# Designing a nanobody against ribosomal protein bS6

The target is small ribosomal subunit protein bS6 from Alphaproteobacteria.

Target sequence: MPLYEHVLIARQDLSNAQAESLVEHFGTVLSDNGGTLVDSEYWGVKTMAYKIKKNRKGHYAMMRTDAPAPAVQEMERLMRLHDDVMRVMTIKVDAHEDGPSVQMQKRDERRERR

Starting nanobody, numbered sequentially along the chain: QVQLQESGGGLVQPGGSLRLSCAASGFTFGSYAASWVRQAPGEGREWVSTIRWSTGRTYYADSVEGRFTIARDNVKNTLYLLMDSLKSDDTAVYYCARLFKLPGGSFRTYWGQGTQVTVSS

Structure prediction before any mutation:
């Protein structure tokens, strides 16, 4: 079954809990359509290279999925219609990596400097 | 670590019934989507049913709707699949899959090792 990675960017005015709820919601949409949310990472609020819908920052989250293409297509369709989702980016991958991404490592390094 | 254990599989005649259980143990945080997925010999995995843990809302594949019932028990931290009117096409290994929220806002799906269901006359 195909493997994908997704990056979801949500509007900056959300709380961390609301952004996490979006990931849960779309993971469940995937499950309703026969896919699986393998895992996810919340990367925090990050500054974007340019404004999207008058936002300079957004909540970044990554999702690793194992799902048939129609399930991913339905999840992405609903993501693009969702008022709180500014962007979604999807890539098909050959394998999921174990453990934290480079983005999680960078987030943790910034927090440690304080 | 979270561990999931299925039980309740076995050999039944067509038209029979079974109840599968999937108990979670180990350290767990908030629980979300919970699913049953099956795999027949020589075939890919087939989604069977999903329940949203907090609300109890349920979803079924067309092939099982009306015959199978997914349920959960928060106190026992256990997922169930009640299977009625079993057919030979239902023969498979049944896996439970549960989505948990981890510290730091991450989510992960954990899988059991499966339980065999065989429907034959």
């Amino acid at each position: 079954m195909p493997l994908y990675e997704h990056v979801l960017i949500a509007r900056q005015d959300l709380s961390n809990a609301q952004a996490e709820s979006l990931v849960e919601h779309f993971g469940t949409v995937l499950s309703d359509n026969g896919g699986t949310l393998v895992d996810s990472e919340y990367w925090g609020v990050k500054t974007m290279a340019y404004k999207i819908k008058k936002n300079r920052k957004g909540h970044y989250a990554m999702m690793r999925t194992d799902a048939p293409a129609p399930a991913v297509q339905e999840m992405e369709r609903l993501m693009r219609l969702h008022d709180d989702v500014m962007r979604v980016m999807t890539i098909k991958v050959d394998a999921h990596e174990d453990g934290p991404s480079v983005q999680m490592q960078k987030r943790d390094e910034r927090r440690e400097r304080r | 670590q979270v561990q999931l254990q299925e039980s309740g599989g076995g050999l039944v005649q067509p038209g029979g019934s079974l109840r599968l259980s999937c108990a979670a143990s180990g350290f767990t945080f908030g629980s979300y989507a919970a699913s049953w997925v099956r795999q027949a010999p020589g075939e890919g995995r087939e989604w069977v049913s999903t329940i949203r843990w907090s609300t109890g809302r349920t979803y079924y594949a067309d092939s099982v709707e009306g015959r199978f019932t997914i349920a959960r028990d928060n106190v026992k931290n256990t997922l169930y699949l009640l299977m009625d009117s079993l057919k030979s096409d239902d023969t498979a290994v049944y896996y439970c899959a549960r989505l948990f929220k981890l510290p730091g806002g991450s989510f992960r799906t954990y899988w059991g090792q499966g339980t065999q269901v065989t429907v034959s006359s």

Every structure and outcome here is computed, so each verdict comes from a prediction and none from an assay.

1. The first candidate is Arg52→His + Tyr59→Lys + Thr109→Phe. In the binder's CDR2 loop, Arg52 forms a salt bridge with target Asp32, which Tyr59 also touches. In CDR3, Thr109 hydrogen-bonds to the backbone of target Leu37 and Val38. Predicted binding by this variant falls far behind that of the parent sequence, here the starting nanobody. No reliable pose emerges, so the contacts cannot tell us which substitution is responsible.

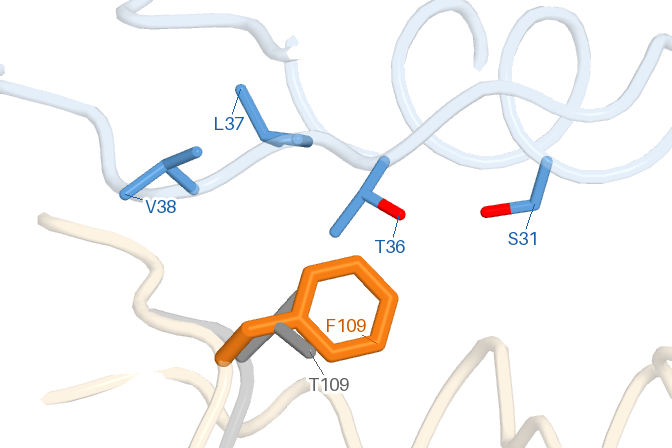
Thr109→Phe beside target Thr36, Leu37 and Val38, with the old side chain gray, the new one orange and target residues blue. The close-ups each come from a single predicted structure, whose polar contacts are dashed; a bond that most other predictions lack is treated as absent in the text.

2. Gly104→Ser adds a side chain in CDR3, where glycine only grazes target Glu20, Tyr42 and Arg107. The predicted call is weaker binding than the parent sequence. Serine keeps just a faint contact with Glu20, and such marginal changes do not clearly explain the loss.

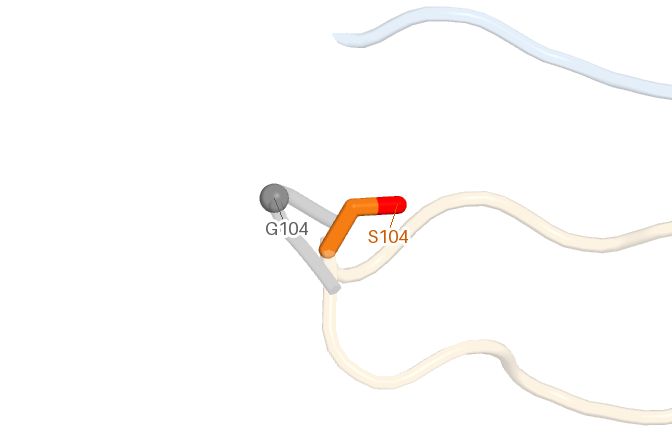
Gly104→Ser, with no target residue near enough to draw.

3. Arg52→His now comes alone, replacing the arginine that rests on target Thr28 and pairs with Asp32. Under this substitution, predicted binding is essentially unaffected, and the parent sequence stays. Histidine touches both residues and hydrogen-bonds to Asp32, which may make up for the salt bridge.

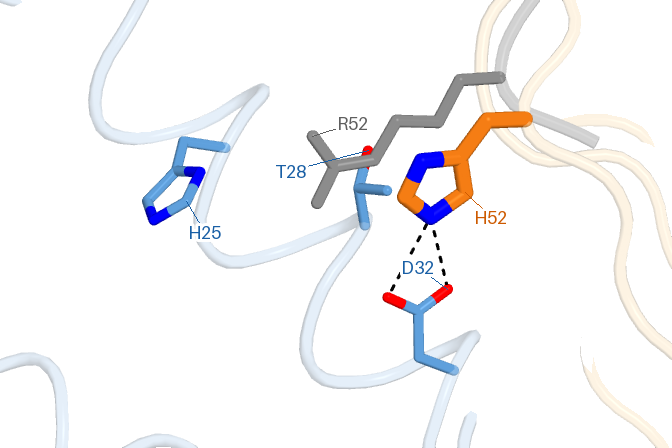
Arg52→His with target His25, Thr28 and Asp32.

4. Thr50→Ile alters a CDR2 residue that sits against Ser31 on the target's helix. If we introduce it, we can expect much looser binding. The nanobody can no longer be placed with confidence. Isoleucine is larger and has no hydroxyl, so it may fit poorly against this polar patch.

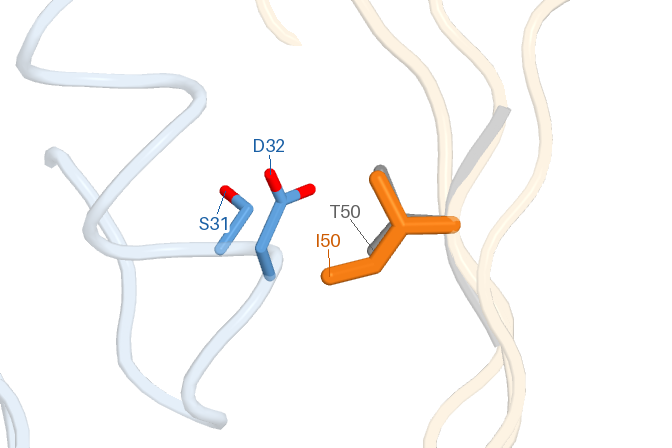
Thr50→Ile, overlaid on the parent pose, near target Ser31 and Asp32.

5. Ser106→Gly removes a CDR3 side chain that hydrogen-bonds to the backbone of target Ser40. When it is applied, binding is predicted to strengthen, and this becomes the parent sequence. The Gly106 backbone bonds to target Glu20. Elsewhere, binder Arg52 trades its salt bridge for a hydrogen bond to target His25, and binder Leu99 shifts from target Leu37 to Glu24. Glycine's flexibility may let the loop settle more comfortably.

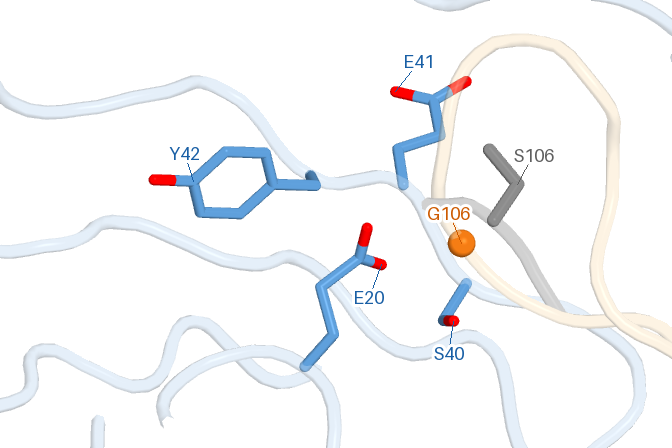
Ser106→Gly with target Glu20, Ser40, Glu41 and Tyr42.

6. Next is Ala33→Gln + Arg52→Gln + Arg108→Phe + Thr109→Trp. Binder Ala33 and Arg52 lie by target Thr28, Arg108 forms a salt bridge with target Asp39, and Thr109 bonds to the backbone of the same strand. Modelled binding trails the parent sequence by a wide margin, with no dependable pose. Losing both the charge at 108 and the hydroxyl at 109 is a plausible cause, though neither is isolated here.

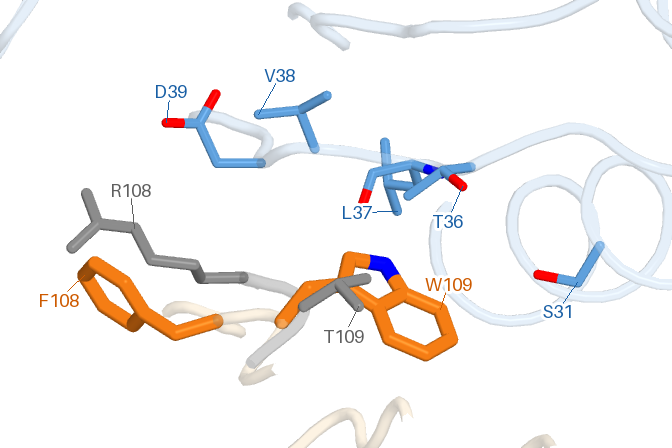
Thr109→Trp + Arg108→Phe, overlaid on the parent pose, along target Thr36 to Asp39.

7. Arg52→His + Tyr59→Arg + Phe107→Asn spans two loops. Binder Arg52 contacts target His25 and Thr28, and Tyr59 brushes target Asp32. Phe107 lies against target Glu20, Val23 and Glu24 while its backbone bonds to Ser40. The computed verdict is improved binding, and all three substitutions are carried forward. Asn107 keeps the backbone bonds and adds a side-chain bond to Ser40. Target Asp32 now has a hydrogen bond from His52, contact with Arg59 and a salt bridge from binder Arg57, while Thr50 bonds to the backbone of target Ser31. Better polar pairing at either site could explain the gain.

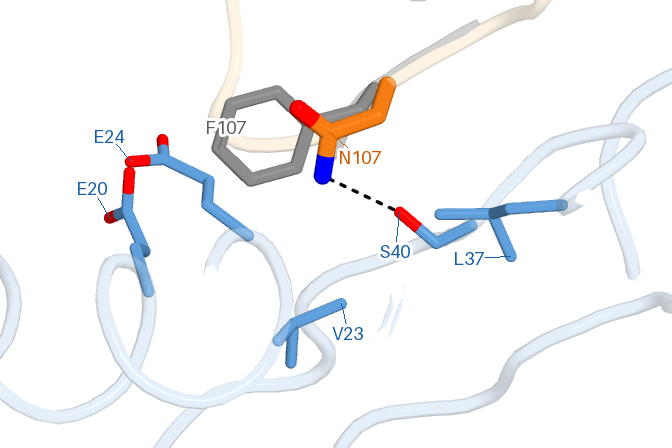
Phe107→Asn among target Glu20, Val23, Glu24, Leu37 and Ser40.

8. This candidate is Arg59→Tyr + Phe100→Tyr + Lys101→Arg + Asn107→Phe. Arg59 touches target Asp32, Phe100 has no lasting contact, Lys101 pairs with target Glu24, and Asn107 bonds to target Ser40. Under these substitutions, predicted binding is far worse. Phe107 returns to the helix but has no side-chain bond to Ser40, Arg101 hardly reaches the glutamates, and binder Arg57 loses its salt bridge. Aromatic packing seems a poor exchange for these polar contacts.

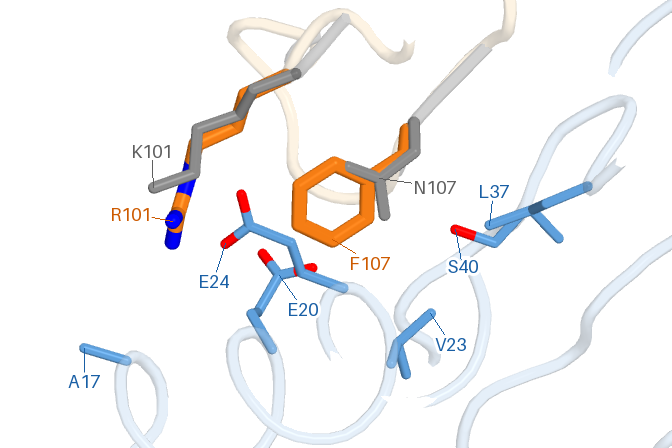
Asn107→Phe + Lys101→Arg near target Glu20, Val23, Glu24 and Ser40.

9. Now take Arg59→His + Leu99→Ile + Gly104→Glu + Thr109→Trp. On the target, Arg59 meets Asp32, Leu99 covers Gly27 and Leu37, the Gly104 backbone bonds to Arg107, and Thr109 holds the strand. If we introduce all four, the prediction is much looser binding. No trustworthy pose remains, as with the earlier candidates that put an aromatic ring at 109, although the other substitutions may contribute.

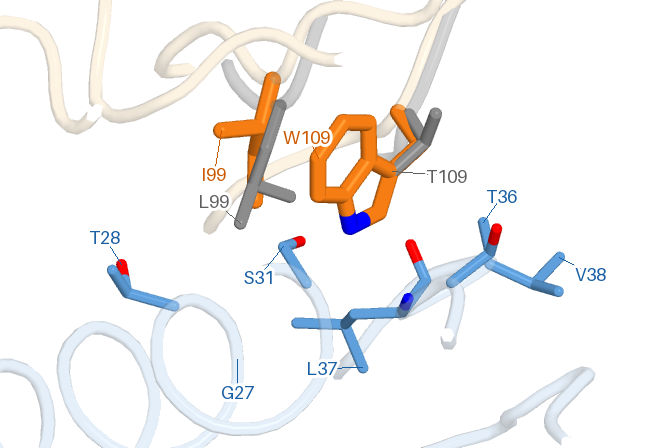
Thr109→Trp + Leu99→Ile, overlaid on the parent pose, near target Gly27, Thr36, Leu37 and Val38.

10. Ala33→Thr enlarges a CDR1 residue that only skims target Thr28 and Ser31. When it is applied, binding is expected to persist about unchanged, so the parent sequence is kept. Threonine makes fuller contact with Thr28, but that apparently adds little by itself.

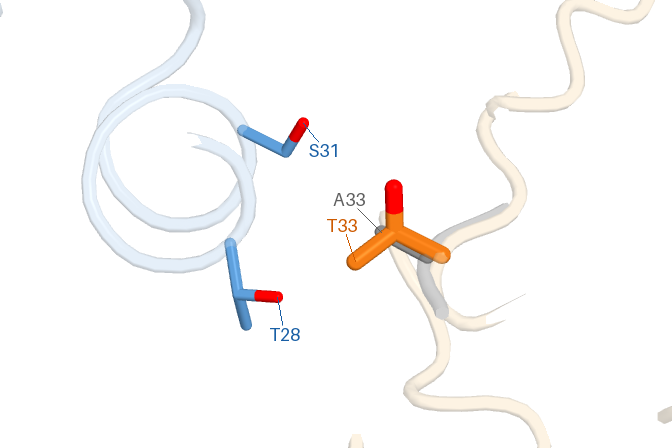
Ala33→Thr beside target Thr28 and Ser31.

11. Thr109→Phe now appears alone. The threonine rests on target Thr36, bonds through its hydroxyl to the Leu37 backbone, and pairs backbone to backbone with Val38. Predicted binding lags far behind the parent sequence, and the pose becomes uncertain. This substitution is therefore enough to do the damage, probably because the ring removes a hydrogen bond and adds bulk where the two backbones meet.

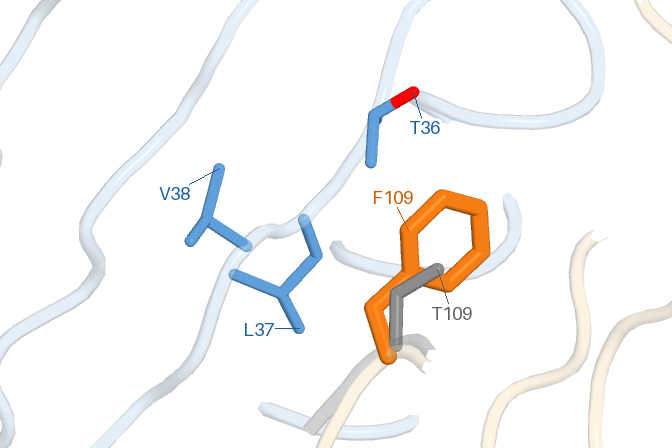
Thr109→Phe, overlaid on the parent pose, with target Thr36, Leu37 and Val38.

12. Thr50→Lys + Leu99→Phe + Asn107→Ser replaces the binder's partners for target Ser31, for Gly27 and Leu37, and for Ser40, respectively. The predicted call is greatly weakened binding. Ser107 preserves the bonds to Ser40, Phe99 touches target Glu24 and Leu37, and both Lys50 and Arg59 form salt bridges with target Asp32. However, position 50 lets go of Ser31, and binder His52 loses its hydrogen bond and its contact with target Thr28. The larger side chains may disturb the fit more than new salt bridges can repay.

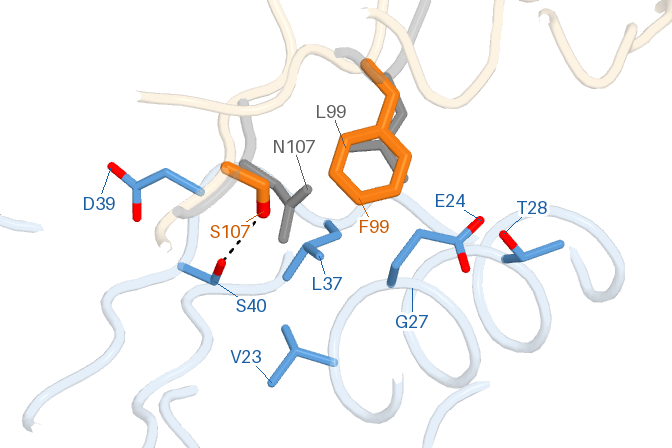
Asn107→Ser + Leu99→Phe near target Glu24, Gly27, Leu37 and Ser40.

13. Ala33→Thr + Phe100→Tyr + Pro103→Asp + Gly104→Ser changes lightly engaged positions. Ala33 grazes the target helix, Phe100 and Pro103 make no persistent contact, and the Gly104 backbone bonds to target Arg107. Under this combination, predicted binding is better, and it becomes the parent sequence. Thr33 settles against target Thr28, Ser104 keeps the backbone bond, and binder Arg59 gains a bond to the backbone of target Asp32. Tyr100 and Asp103 still have no stable partner. Alone in earlier parents, Thr33 is neutral and Ser104 unfavorable, so the gain may depend on context or loop shape.

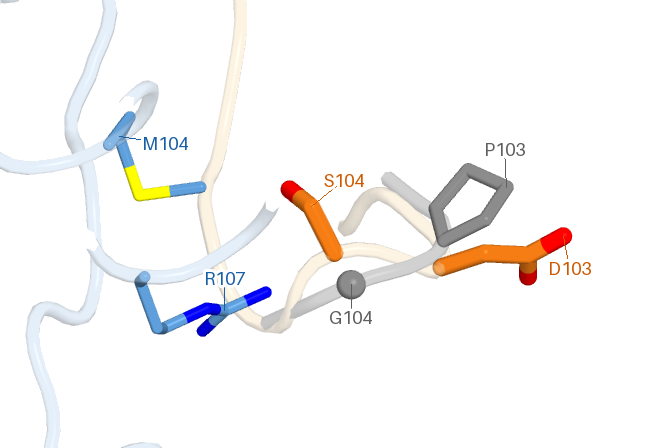
Gly104→Ser + Pro103→Asp with target Met104 and Arg107.

14. Thr33→Ala + Arg59→Tyr + Ser104→Gly + Asn107→Phe restores four starting residues, at positions that contact target Thr28, Asp32, Arg107 and Ser40, respectively. If we make these substitutions, we can expect far looser binding. Phe107 again lies on the helix without a side-chain bond to Ser40, and binder Arg57 and Lys101 each lose a salt bridge. The resemblance to candidate 8 suggests that Arg59, Asn107 or both support the surrounding polar network.

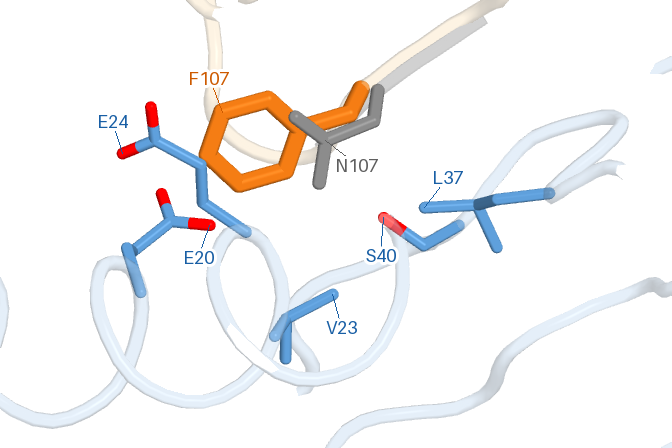
Asn107→Phe among target Glu20, Val23, Glu24, Leu37 and Ser40.

15. Next comes Thr33→Ser + Arg59→Tyr + Gly106→Ser. Thr33 touches target Thr28, Arg59 bonds to target Asp32, and Gly106 passes lightly over target Ser40, Glu41 and Tyr42. When these are applied, binding is predicted to weaken sharply. There is no reliable pose to inspect, but the result fits the preference for Gly106 in candidate 5 and the other losses that accompany a return to Tyr59.

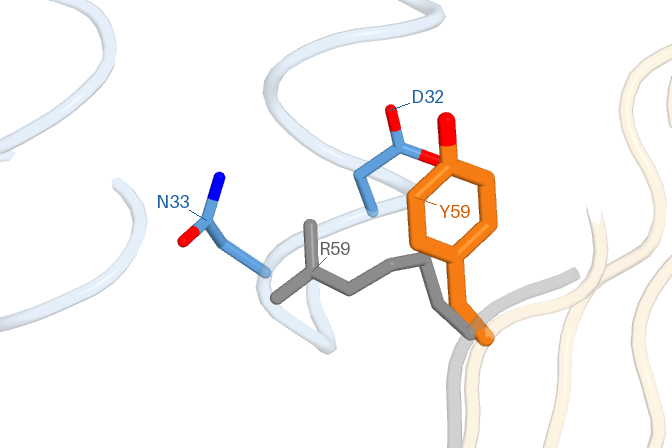
Arg59→Tyr, overlaid on the parent pose, beside target Asp32 and Asn33.

16. Leu99→Ser + Ser104→Ala + Gly105→Asn + Gly106→Thr stays within CDR3. Leu99 covers target Gly27 and Leu37, Ser104 bonds to target Arg107, and both glycines skim the surface around target Tyr42. Computed binding falls far short of the parent sequence, and the complex has no well-defined arrangement. Removing a hydrophobic contact and restricting a flexible stretch of loop are both plausible causes.

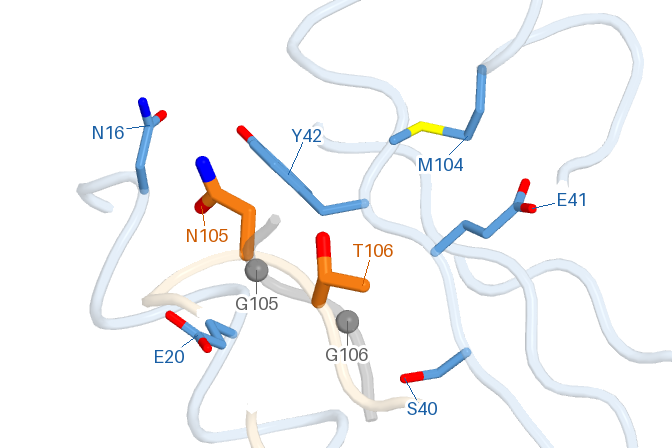
Gly105→Asn + Gly106→Thr, overlaid on the parent pose, near target Glu20, Ser40, Glu41 and Tyr42.

17. Thr33→Ile + Thr50→Gln + Leu99→Ala alters residues facing the target helix at Thr28, Ser31 and Gly27, respectively. The modelled verdict is much weaker binding. Ile33 still touches Thr28, and Gln50 exchanges the bond to Ser31 for one to target Asp32. Ala99 has no lasting contact, and binder Trp111 leaves target Thr36. The loss probably reflects a gap where leucine was, the longer side chain at 50, or both.

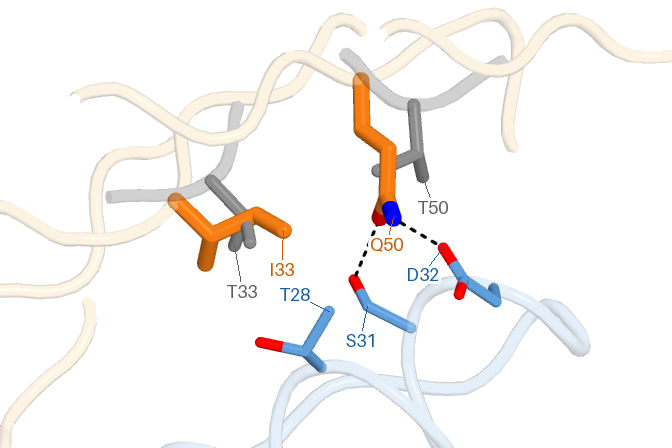
Thr50→Gln + Thr33→Ile with target Thr28, Ser31 and Asp32.

18. Tyr32→Ala + Asn107→Tyr + Thr109→Tyr replaces a ring resting on target Glu24 and two residues bonded to the target strand. Under these substitutions, predicted binding is far worse. Ala32 still touches Glu24, and Tyr107 gains hydrogen bonds to target Glu20 and Glu24. Backbone pairing survives, but the side-chain bonds to target Ser40 and Leu37 disappear, and binder Thr50 loses target Ser31. Small polar residues again appear to suit the strand better than rings do.

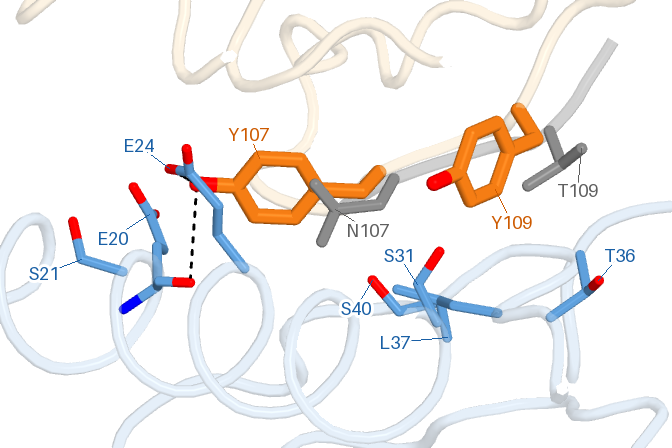
Asn107→Tyr + Thr109→Tyr near target Glu20, Glu24, Thr36, Leu37 and Ser40.

The best design overall is candidate 13, which is predicted to bind far better than the starting nanobody and has a confidently modelled interface. It carries Ala33→Thr + Arg52→His + Tyr59→Arg + Phe100→Tyr + Pro103→Asp + Gly104→Ser + Ser106→Gly + Phe107→Asn.

Final sequence: QVQLQESGGGLVQPGGSLRLSCAASGFTFGSYTASWVRQAPGEGREWVSTIHWSTGRTRYADSVEGRFTIARDNVKNTLYLLMDSLKSDDTAVYYCARLYKLDSGGNRTYWGQGTQVTVSS

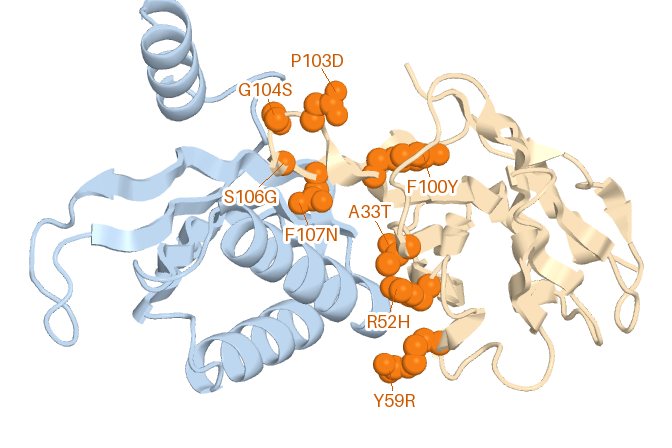
The final complex, with the target pale blue, the binder pale orange and side chains that differ from the start as orange spheres.

Along the target strand from Thr36 to Ser40, the predictions favor backbone pairing reinforced by small polar side chains. Binder Thr109 has the clearest support, since every candidate with an aromatic there fares far worse. Asn107 plays a similar role at target Ser40, though it is never tested alone. Around them, binder Arg108 pairs with target Asp39, Trp111 covers target Thr36, and glycine is preferred at binder position 106.

On the target helix, the predictions favor positive and polar partners for the acidic residues: binder Lys101 for Glu20 and Glu24, and Arg57 and Arg59 for Asp32, with His52 nearby. Between these sites, they favor a compact Thr50 against target Ser31 and a hydrophobic Leu99 across target Gly27 and Leu37. They argue against rings at binder position 109, larger residues at 50, and restoring Tyr59 together with Phe107. Added salt bridges or hydrogen bonds are no guarantee of better predicted binding when they come at the expense of this close fit.